Dihydrofolate reductase minibinder design review

The target is dihydrofolate reductase from Bacillales.

Target sequence: MISMISAHDLNRVIGKDGEMPWHLPDDLKYFQKVTSGHSILMGRKTFESMNGPLKNRKNIVLTRDENWHHEGAIVVKTLDEGLRILNESDEGFVIGGGEIYKMAIDRADRLYITLIHDKFEGDTYFPSYTEDEWKVSSKVKGIRDEKNPYDFEYIVYDRI

Starting binder sequence: DNYSDEEKEDFALNYLQVKVPGFSLEVMERIPESNRKQIVAAYVAGDFPEVVRLGKKFQKALQ

This is the structural model for those sequences.
């Protein structure tokens, strides 16, 4: 099955100037817990910004650059090739960035969304999705504290 | 939630990979064990500015 995982705000902002506009270390921990042991598909910019490869995960990088290679990354040139590799296991994850989410969402079976109950300035967005197509299967409140200074929720959506 | 020492190190690694430019798995593996333990202790304490400071310091020391 194909899952997507992202954190976004009330306006679906995921980034500004190549960075997340919030500091939420509990979400980074959640991301690792959910994706460890699985295949992950990302764009080249996301791979580079996360200083990949990520440990204990099958790292799949979508790029059209024929000369781009990295030890510990499986390079694919098309979304279909990337999604085929994700489907070789029980659950594979699309992890970004914004263009990859947009290309893949119509092929996704599950969304792992960290919803941050705030509004940030941003230039990169998670694609729109509606409750006509997506049913909440899990919703867990995140813990707001000094280190995680926002109200946020971990939501899992399954495609209807 | 009793995480092993390896799991704690993996969480600290993931945090540094996202937060510190150029901080890769290879960088973490090259950092001496005693220095990696300092990073992990800062991470467990929730002292994220110190995690970043140590990560940058020890990364620079490899160059």
């Amino acid at each position: 099955m194909i899952s997507m995982i992202s954190a976004h705000d009330l306006n679906r902002v995921i980034g500004k100037d190549g960075e997340m506009p919030w500091h939420l270390p509990d979400d980074l921990k959640y991301f690792q817990k959910v994706t460890s042991g699985h295949s992950i598909l990302m764009g080249r910019k996301t791979f580079e910004s996360m200083n990949g490869p990520l440990k204990n995960r099958k790292n799949i990088v979508l790029t059209r650059d024929e000369n781009w290679h990295h030890e510990g990354a499986i390079v694919v040139k098309t979304l279909d090739e990337g999604l085929r590799i994700l489907n070789e296991s029980d659950e594979g994850f699309v992890i970004g960035g914004g263009e990859i989410y947009k290309m893949a969402i119509d092929r996704a079976d599950r969304l792992y969304i960290t919803l941050i109950h705030d509004k940030f300035e941003g230039d990169t967005y998670f694609p729109s999705y509606t409750e006509d197509e997506w049913k909440v299967s899990s919703k867990v409140k995140g813990i707001r504290d000094e280190k995680n200074p926002y109200d946020f929720e971990y939501i899992v959506y399954d495609r209807i | 939630d009793n995480y092993s020492d390896e799991e704690k190190e993996d969480f600290a690694l993931n945090y540094l990979q996202v937060k510190v430019p150029g901080f890769s798995l290879e960088v973490m593996e090259r950092i001496p064990e005693s220095n990696r333990k300092q990073i992990v202790a800062a991470y467990v304490a929730g002292d994220f500015p110190e995690v970043v400071r140590l990560g940058k310091k020890f990364q620079k020391a490899l160059q």

Every structure and effect described here comes from computational prediction, and none has been measured.

Carrying Gly46Ser, the binder is predicted to bind far worse than the starting design, which remains the parent. Gly46 sits in a binder loop and makes a backbone hydrogen bond to the target's Lys147. Serine could in principle keep that bond, yet the variant has no reliable pose, and the contacts do not explain why.

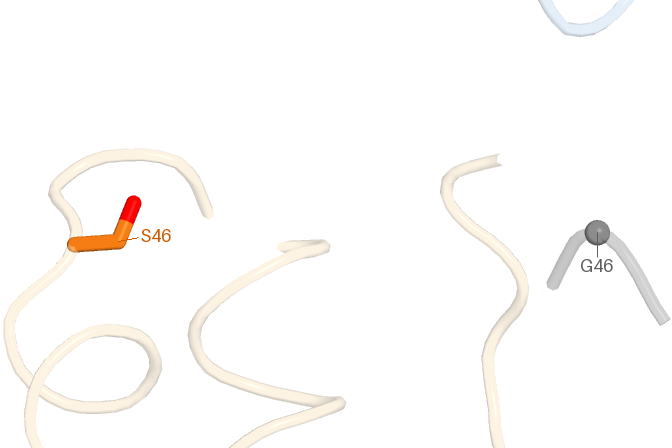
Gly46Ser laid onto the parent's pose, with no target residue close enough to draw; close-ups show old side chains in gray, new ones in orange and target residues in blue. The close-ups each come from a single predicted structure, whose polar contacts are dashed; the text follows the consensus of the predictions, so the two can differ.

The Pro21Lys/Lys56Glu/Gln59Met variant is predicted to engage the target more strongly than the parent, and becomes the new parent. Binder loop residue 21 only grazes the target's Asn51 before and after, while residues 56 and 59, in helix 4, make no lasting target contact. The binder's Asp10 even loses a backbone hydrogen bond to target Gln32. The gain may be indirect and cannot be assigned to any one mutation.

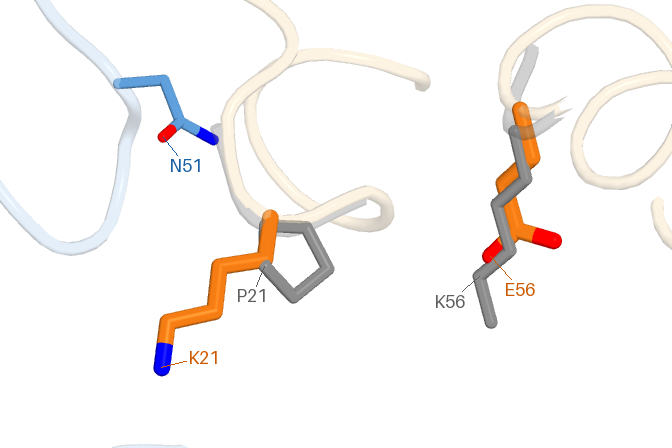
Pro21Lys and Lys56Glu, with the target's Asn51.

What Met28Phe does to predicted binding is weaken it, so it is dropped. Neither side chain at this position in the binder's helix 2 has a steady contact with the target. The rigid ring may fit the binder's own core less well than flexible methionine does.

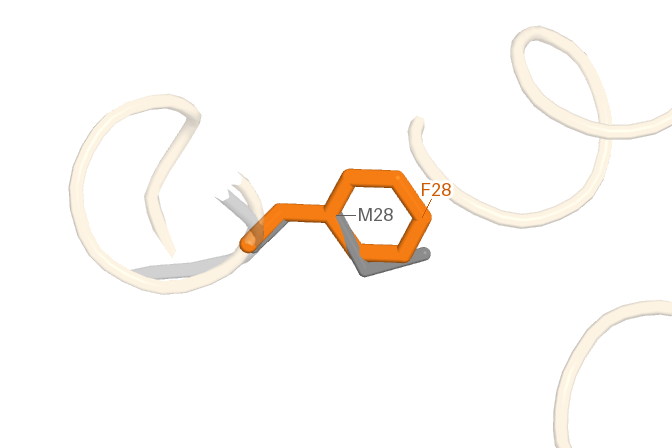
Met28Phe, with no target residue near enough to be shown.

With Leu25Ala/Phe48Arg, the binder is expected to bind far worse than the parent, and both mutations are discarded. In the parent, Leu25 in helix 2 rests against the target's Lys55, and Phe48 in helix 4 lies against target His23, Pro25 and Lys147. The variant has no dependable pose. Replacing an aromatic ring with a positive charge beside a lysine is a plausible cause, but the two mutations are not separated.

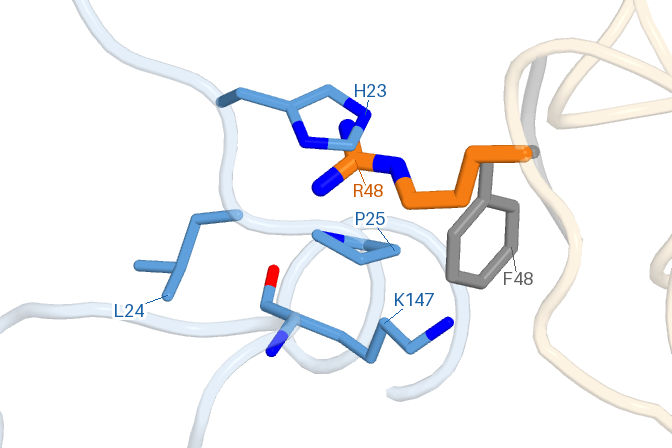
Phe48Arg laid onto the parent's pose, with the target's His23, Leu24, Pro25 and Lys147.

The Phe23Asn/Leu25Tyr variant engages the target far less strongly than the parent in the model, and is set aside. The binder's loop residue Phe23 had only brushed target Asn51, and Leu25 had leaned on target Lys55; now no pose can be trusted. Losing a hydrophobic support in the loop or adding bulk at position 25 could each be responsible.

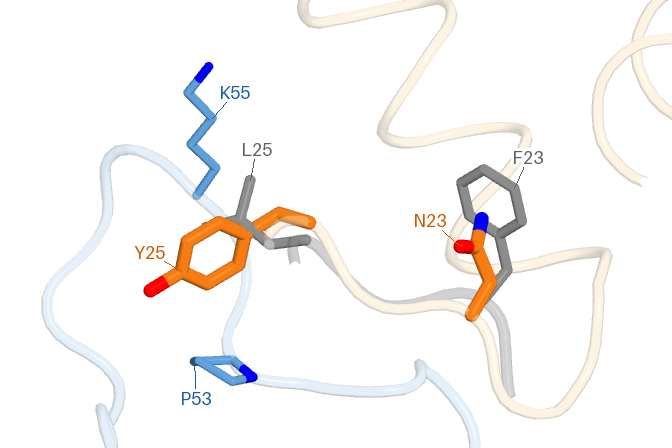
Leu25Tyr and Phe23Asn, with the target's Pro53 and Lys55.

The predicted effect of Gln17Glu is to weaken binding greatly, and the parent stays. Gln17, in the binder's helix 1, hydrogen bonds through its own backbone to target Asn51, and through its side chain to the backbone of target Asn51 and Pro53. Glutamate has nearly the same shape but cannot donate a hydrogen bond to a backbone carbonyl, which probably explains why the variant finds no convincing pose.

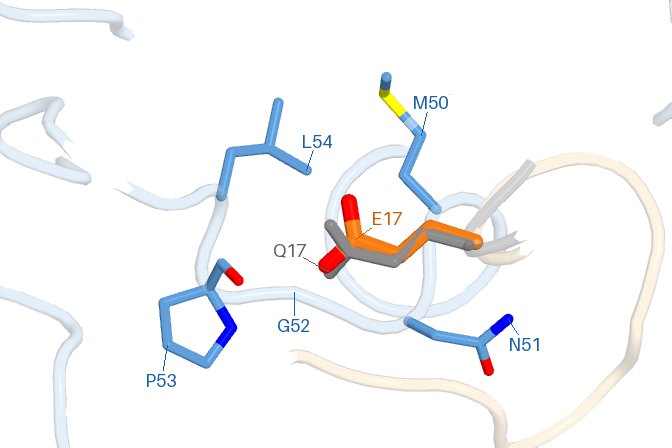
Gln17Glu laid onto the parent's pose, beside the target's Met50, Asn51, Gly52, Pro53 and Leu54.

Carrying Phe11Met/Gly46Leu, the binder is predicted to bind far worse than the parent, and the pair is rejected. Phe11 in helix 1 had covered the target's Lys29, Gln32 and Lys33, whose side-chain carbons offer a surface for a flat ring, and Gly46 had bonded to target Lys147. With no reliable pose for the variant, either mutation or both could be the cause.

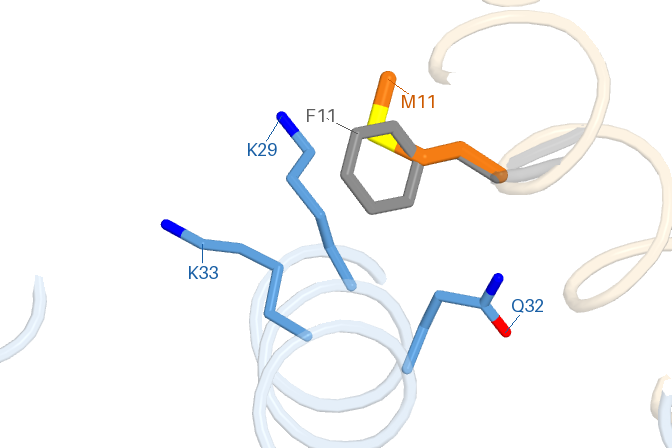
Phe11Met laid onto the parent's pose, with the target's Lys29, Gln32 and Lys33.

The Phe23Leu variant is expected to engage the target less strongly than the parent, and is not kept. Either residue only skims target Asn51, but contacts shift along the binder's helix 1. Asp10 and Asn14 gain hydrogen bonds to target Gln32, and Gln17 settles against target Asn51. Meanwhile Asp10 and Leu13 stop packing against target Lys55, and Asn14 loses its bond to the backbone of target Leu28. This suggests that residue 23 helps position the binding helix.

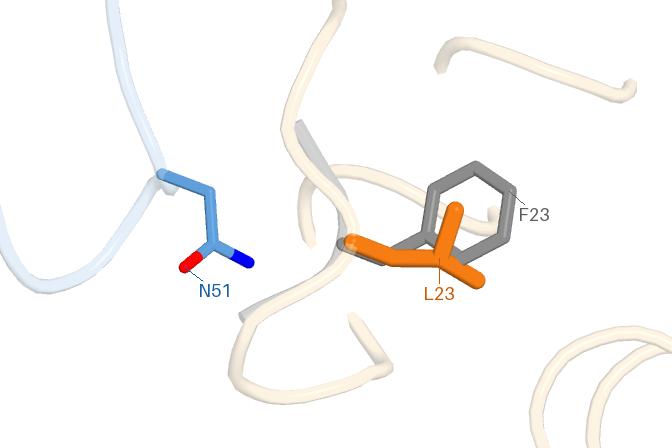
Phe23Leu, with the target's Asn51.

Asp10Ser sharply weakens predicted binding, so aspartate stays. The binder's Asp10 lies against the target's Lys55 and forms a salt bridge with it. Serine is shorter and uncharged, and the variant has no well-defined pose, which points to this charge pair as an anchor.

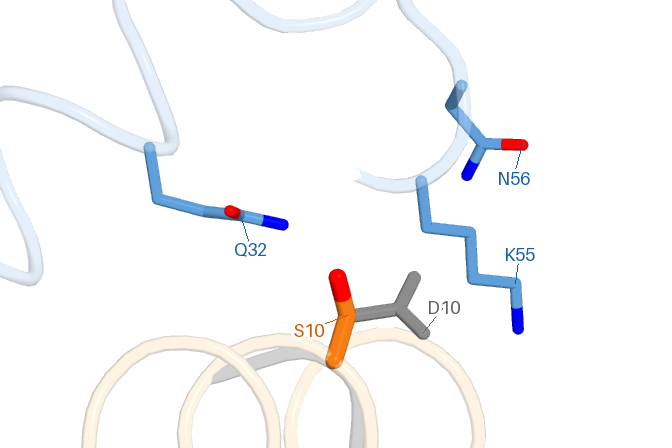
Asp10Ser laid onto the parent's pose, with the target's Gln32, Lys55 and Asn56.

With Gly46Glu, the binder is predicted to bind better than the parent, and the mutation is carried forward. Glu46 keeps the backbone hydrogen bond to target Lys147 and adds packing against that residue, while the binder's Tyr43 in helix 3 comes to rest on target Lys29. The added packing apparently outweighs any repulsion from the target's nearby Asp26 and Asp145. Evidently this loop does not require glycine.

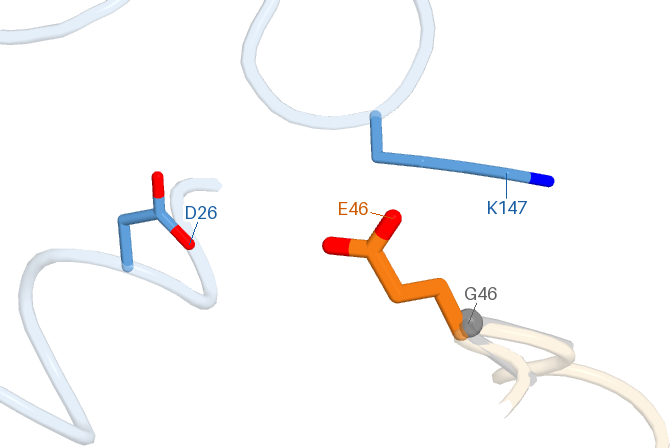
Gly46Glu, with the target's Asp26 and Lys147.

The Phe11Tyr/Asn14Gln/Phe23Met variant engages the target about as strongly as the parent in the prediction, and is not adopted. Tyr11 still covers target Lys29 and Gln32 but no longer Lys33. Gln14 stays against target Gln32, exchanging the bond to the Leu28 backbone for hydrogen bonds to target Gln32 and Arg57. Met23 remains marginal to target Asn51. Elsewhere, the binder's Gln17 and Leu25 gain contacts with target Met50 and Pro53 respectively, while Tyr3 loses its hydrogen bond to target Lys33, and Asp10 and Leu13 lose their packing on target Lys55. Gains and losses may simply cancel.

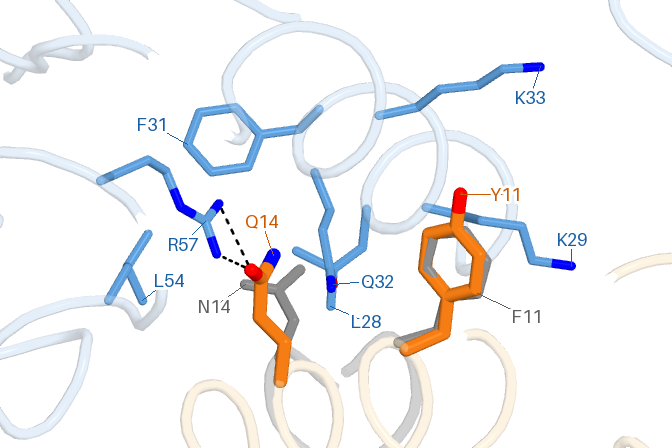
Asn14Gln and Phe11Tyr, with target residues including Leu28, Lys29, Gln32, Lys33 and Arg57.

What Asn14Leu/Lys19Tyr does to computed binding is strengthen it, and this variant becomes the parent. Both positions are in the binder's helix 1. Leu14 gives up the hydrogen bond to the target's Leu28 backbone and nestles among target Leu28, Phe31, Gln32 and Leu54. Lys19 had hardly reached target His23, whereas Tyr19 lies against both His23 and Leu28, although the binder's Tyr15 loses contact with Leu28. Better burial of this largely hydrophobic patch is the likely reason, but neither mutation is tested alone.

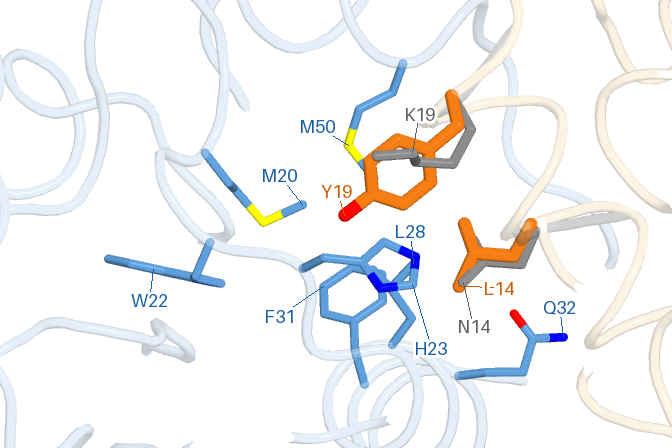
Asn14Leu and Lys19Tyr, with target residues including His23, Leu28, Phe31 and Gln32.

Carrying Tyr3Phe, the binder is expected to bind much like the parent, which is retained. Near the binder's N-terminus, the ring still rests on target Lys33, but the hydrogen bond to that lysine goes with the hydroxyl. That bond appears to add little.

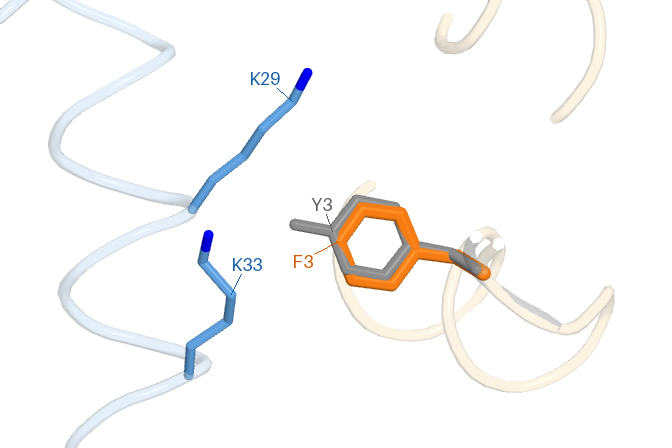
Tyr3Phe, with the target's Lys29 and Lys33.

The Leu25Asp variant is predicted to engage the target about as strongly as the parent, so leucine stays. Asp25 lies against target Lys55 as leucine did, without forming a salt bridge. An opposite charge near a lysine does not guarantee a gain, and this position seems not to need a hydrophobic residue.

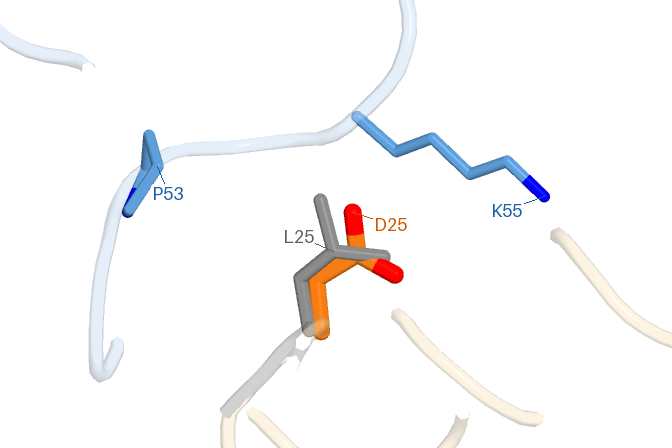
Leu25Asp, with the target's Pro53 and Lys55.

Glu46Lys/Phe48Tyr leaves predicted binding about as it is, and the parent stands. Lys46 keeps the backbone bond and packing with target Lys147 and removes the like-charge approach to target Asp26 and Asp145. Tyr48 covers target His23, Pro25 and Lys147 as phenylalanine did, while the binder's Tyr43 loses touch with target Lys29. Unless the mutations offset each other, a long side chain matters more at position 46 than the sign of its charge.

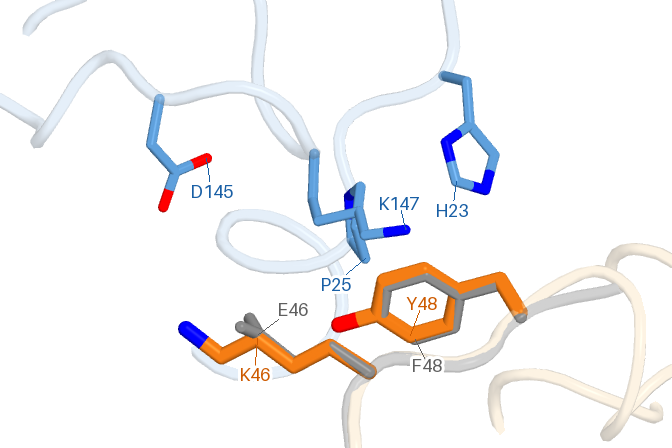
Phe48Tyr and Glu46Lys, with the target's His23, Pro25, Asp145 and Lys147.

With Leu25Thr, the binder is modelled as binding about like the parent, and the mutation is not taken up. Thr25 stays against target Lys55 and adds a hydrogen bond to the backbone of target Pro53. The new bond may do no more than replace one to water.

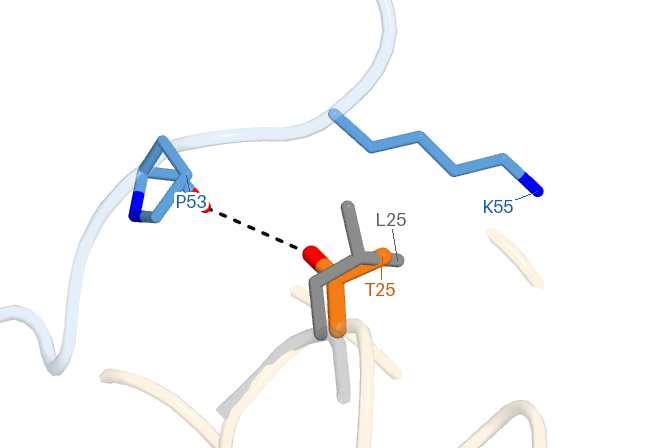
Leu25Thr, with the target's Pro53 and Lys55.

The Leu13Gln variant is expected to engage the target about as strongly as the parent, which is again kept. In helix 1, Gln13 only grazes the target's Lys55, which leucine had packed against. The binder's Asp10 also loses its packing there but keeps the salt bridge, and Gln17 gains a hydrogen bond to the backbone of target Met50. Charge pairing seems to matter more at this lysine than nonpolar cover.

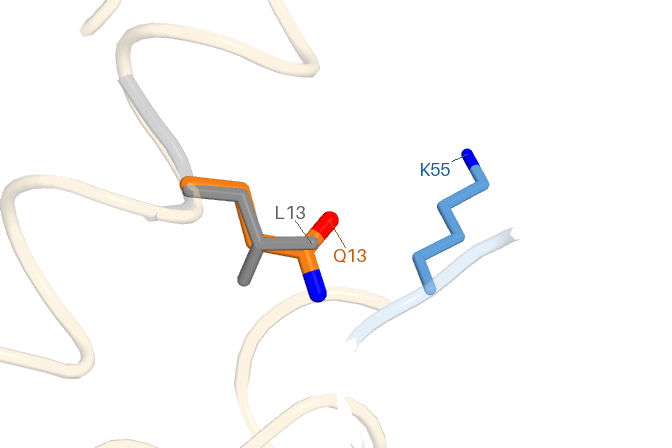
Leu13Gln, with the target's Lys55.

The best design overall carries Asn14Leu/Lys19Tyr/Pro21Lys/Gly46Glu/Lys56Glu/Gln59Met. It is predicted to bind far better than the starting design, with a confidently modelled interface.

Final binder sequence: DNYSDEEKEDFALLYLQVYVKGFSLEVMERIPESNRKQIVAAYVAEDFPEVVRLGEKFMKALQ

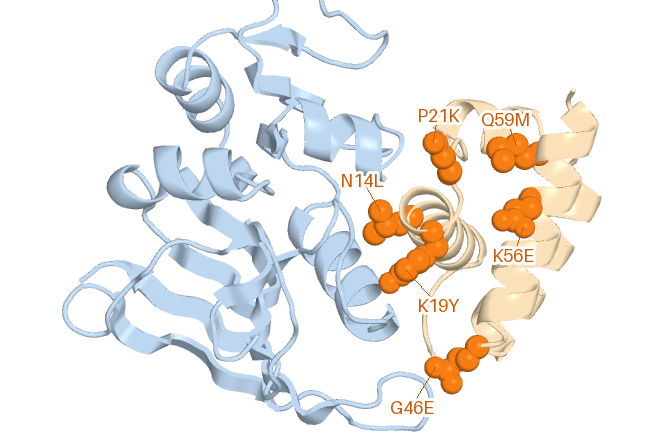
The final complex, with the target in pale blue, the binder in pale orange and side chains that differ from the start as orange spheres.

For this target, the predictions favor a binder whose helix 1 combines polar anchors with hydrophobic cover. The clearest anchors are Asp10, pairing with target Lys55, and Gln17, bonding to the backbone of target Asn51 and Pro53. Leu14 and Tyr19, favored as a pair, cover the patch around target Leu28, Phe31, Leu54 and His23, alongside the binder's Tyr15 and Val18. Aromatic rings at binder positions 11 and 48 appear to suit the surfaces around target Lys29 and Pro25 respectively, though they were changed only alongside other mutations. Position 46 favors a long side chain against target Lys147, with glutamate the best supported.

The predictions disfavor serine at binder positions 10 and 46, glutamate at 17, leucine at 23 and phenylalanine at 28; the last two show that residues with little or no target contact still matter. Leu25Ala/Phe48Arg, Phe23Asn/Leu25Tyr and Phe11Met/Gly46Leu are disfavored as combinations. Binder positions 3, 13 and 25 tolerate the single mutations tried, and adding or removing a hydrogen bond there makes little difference to predicted binding.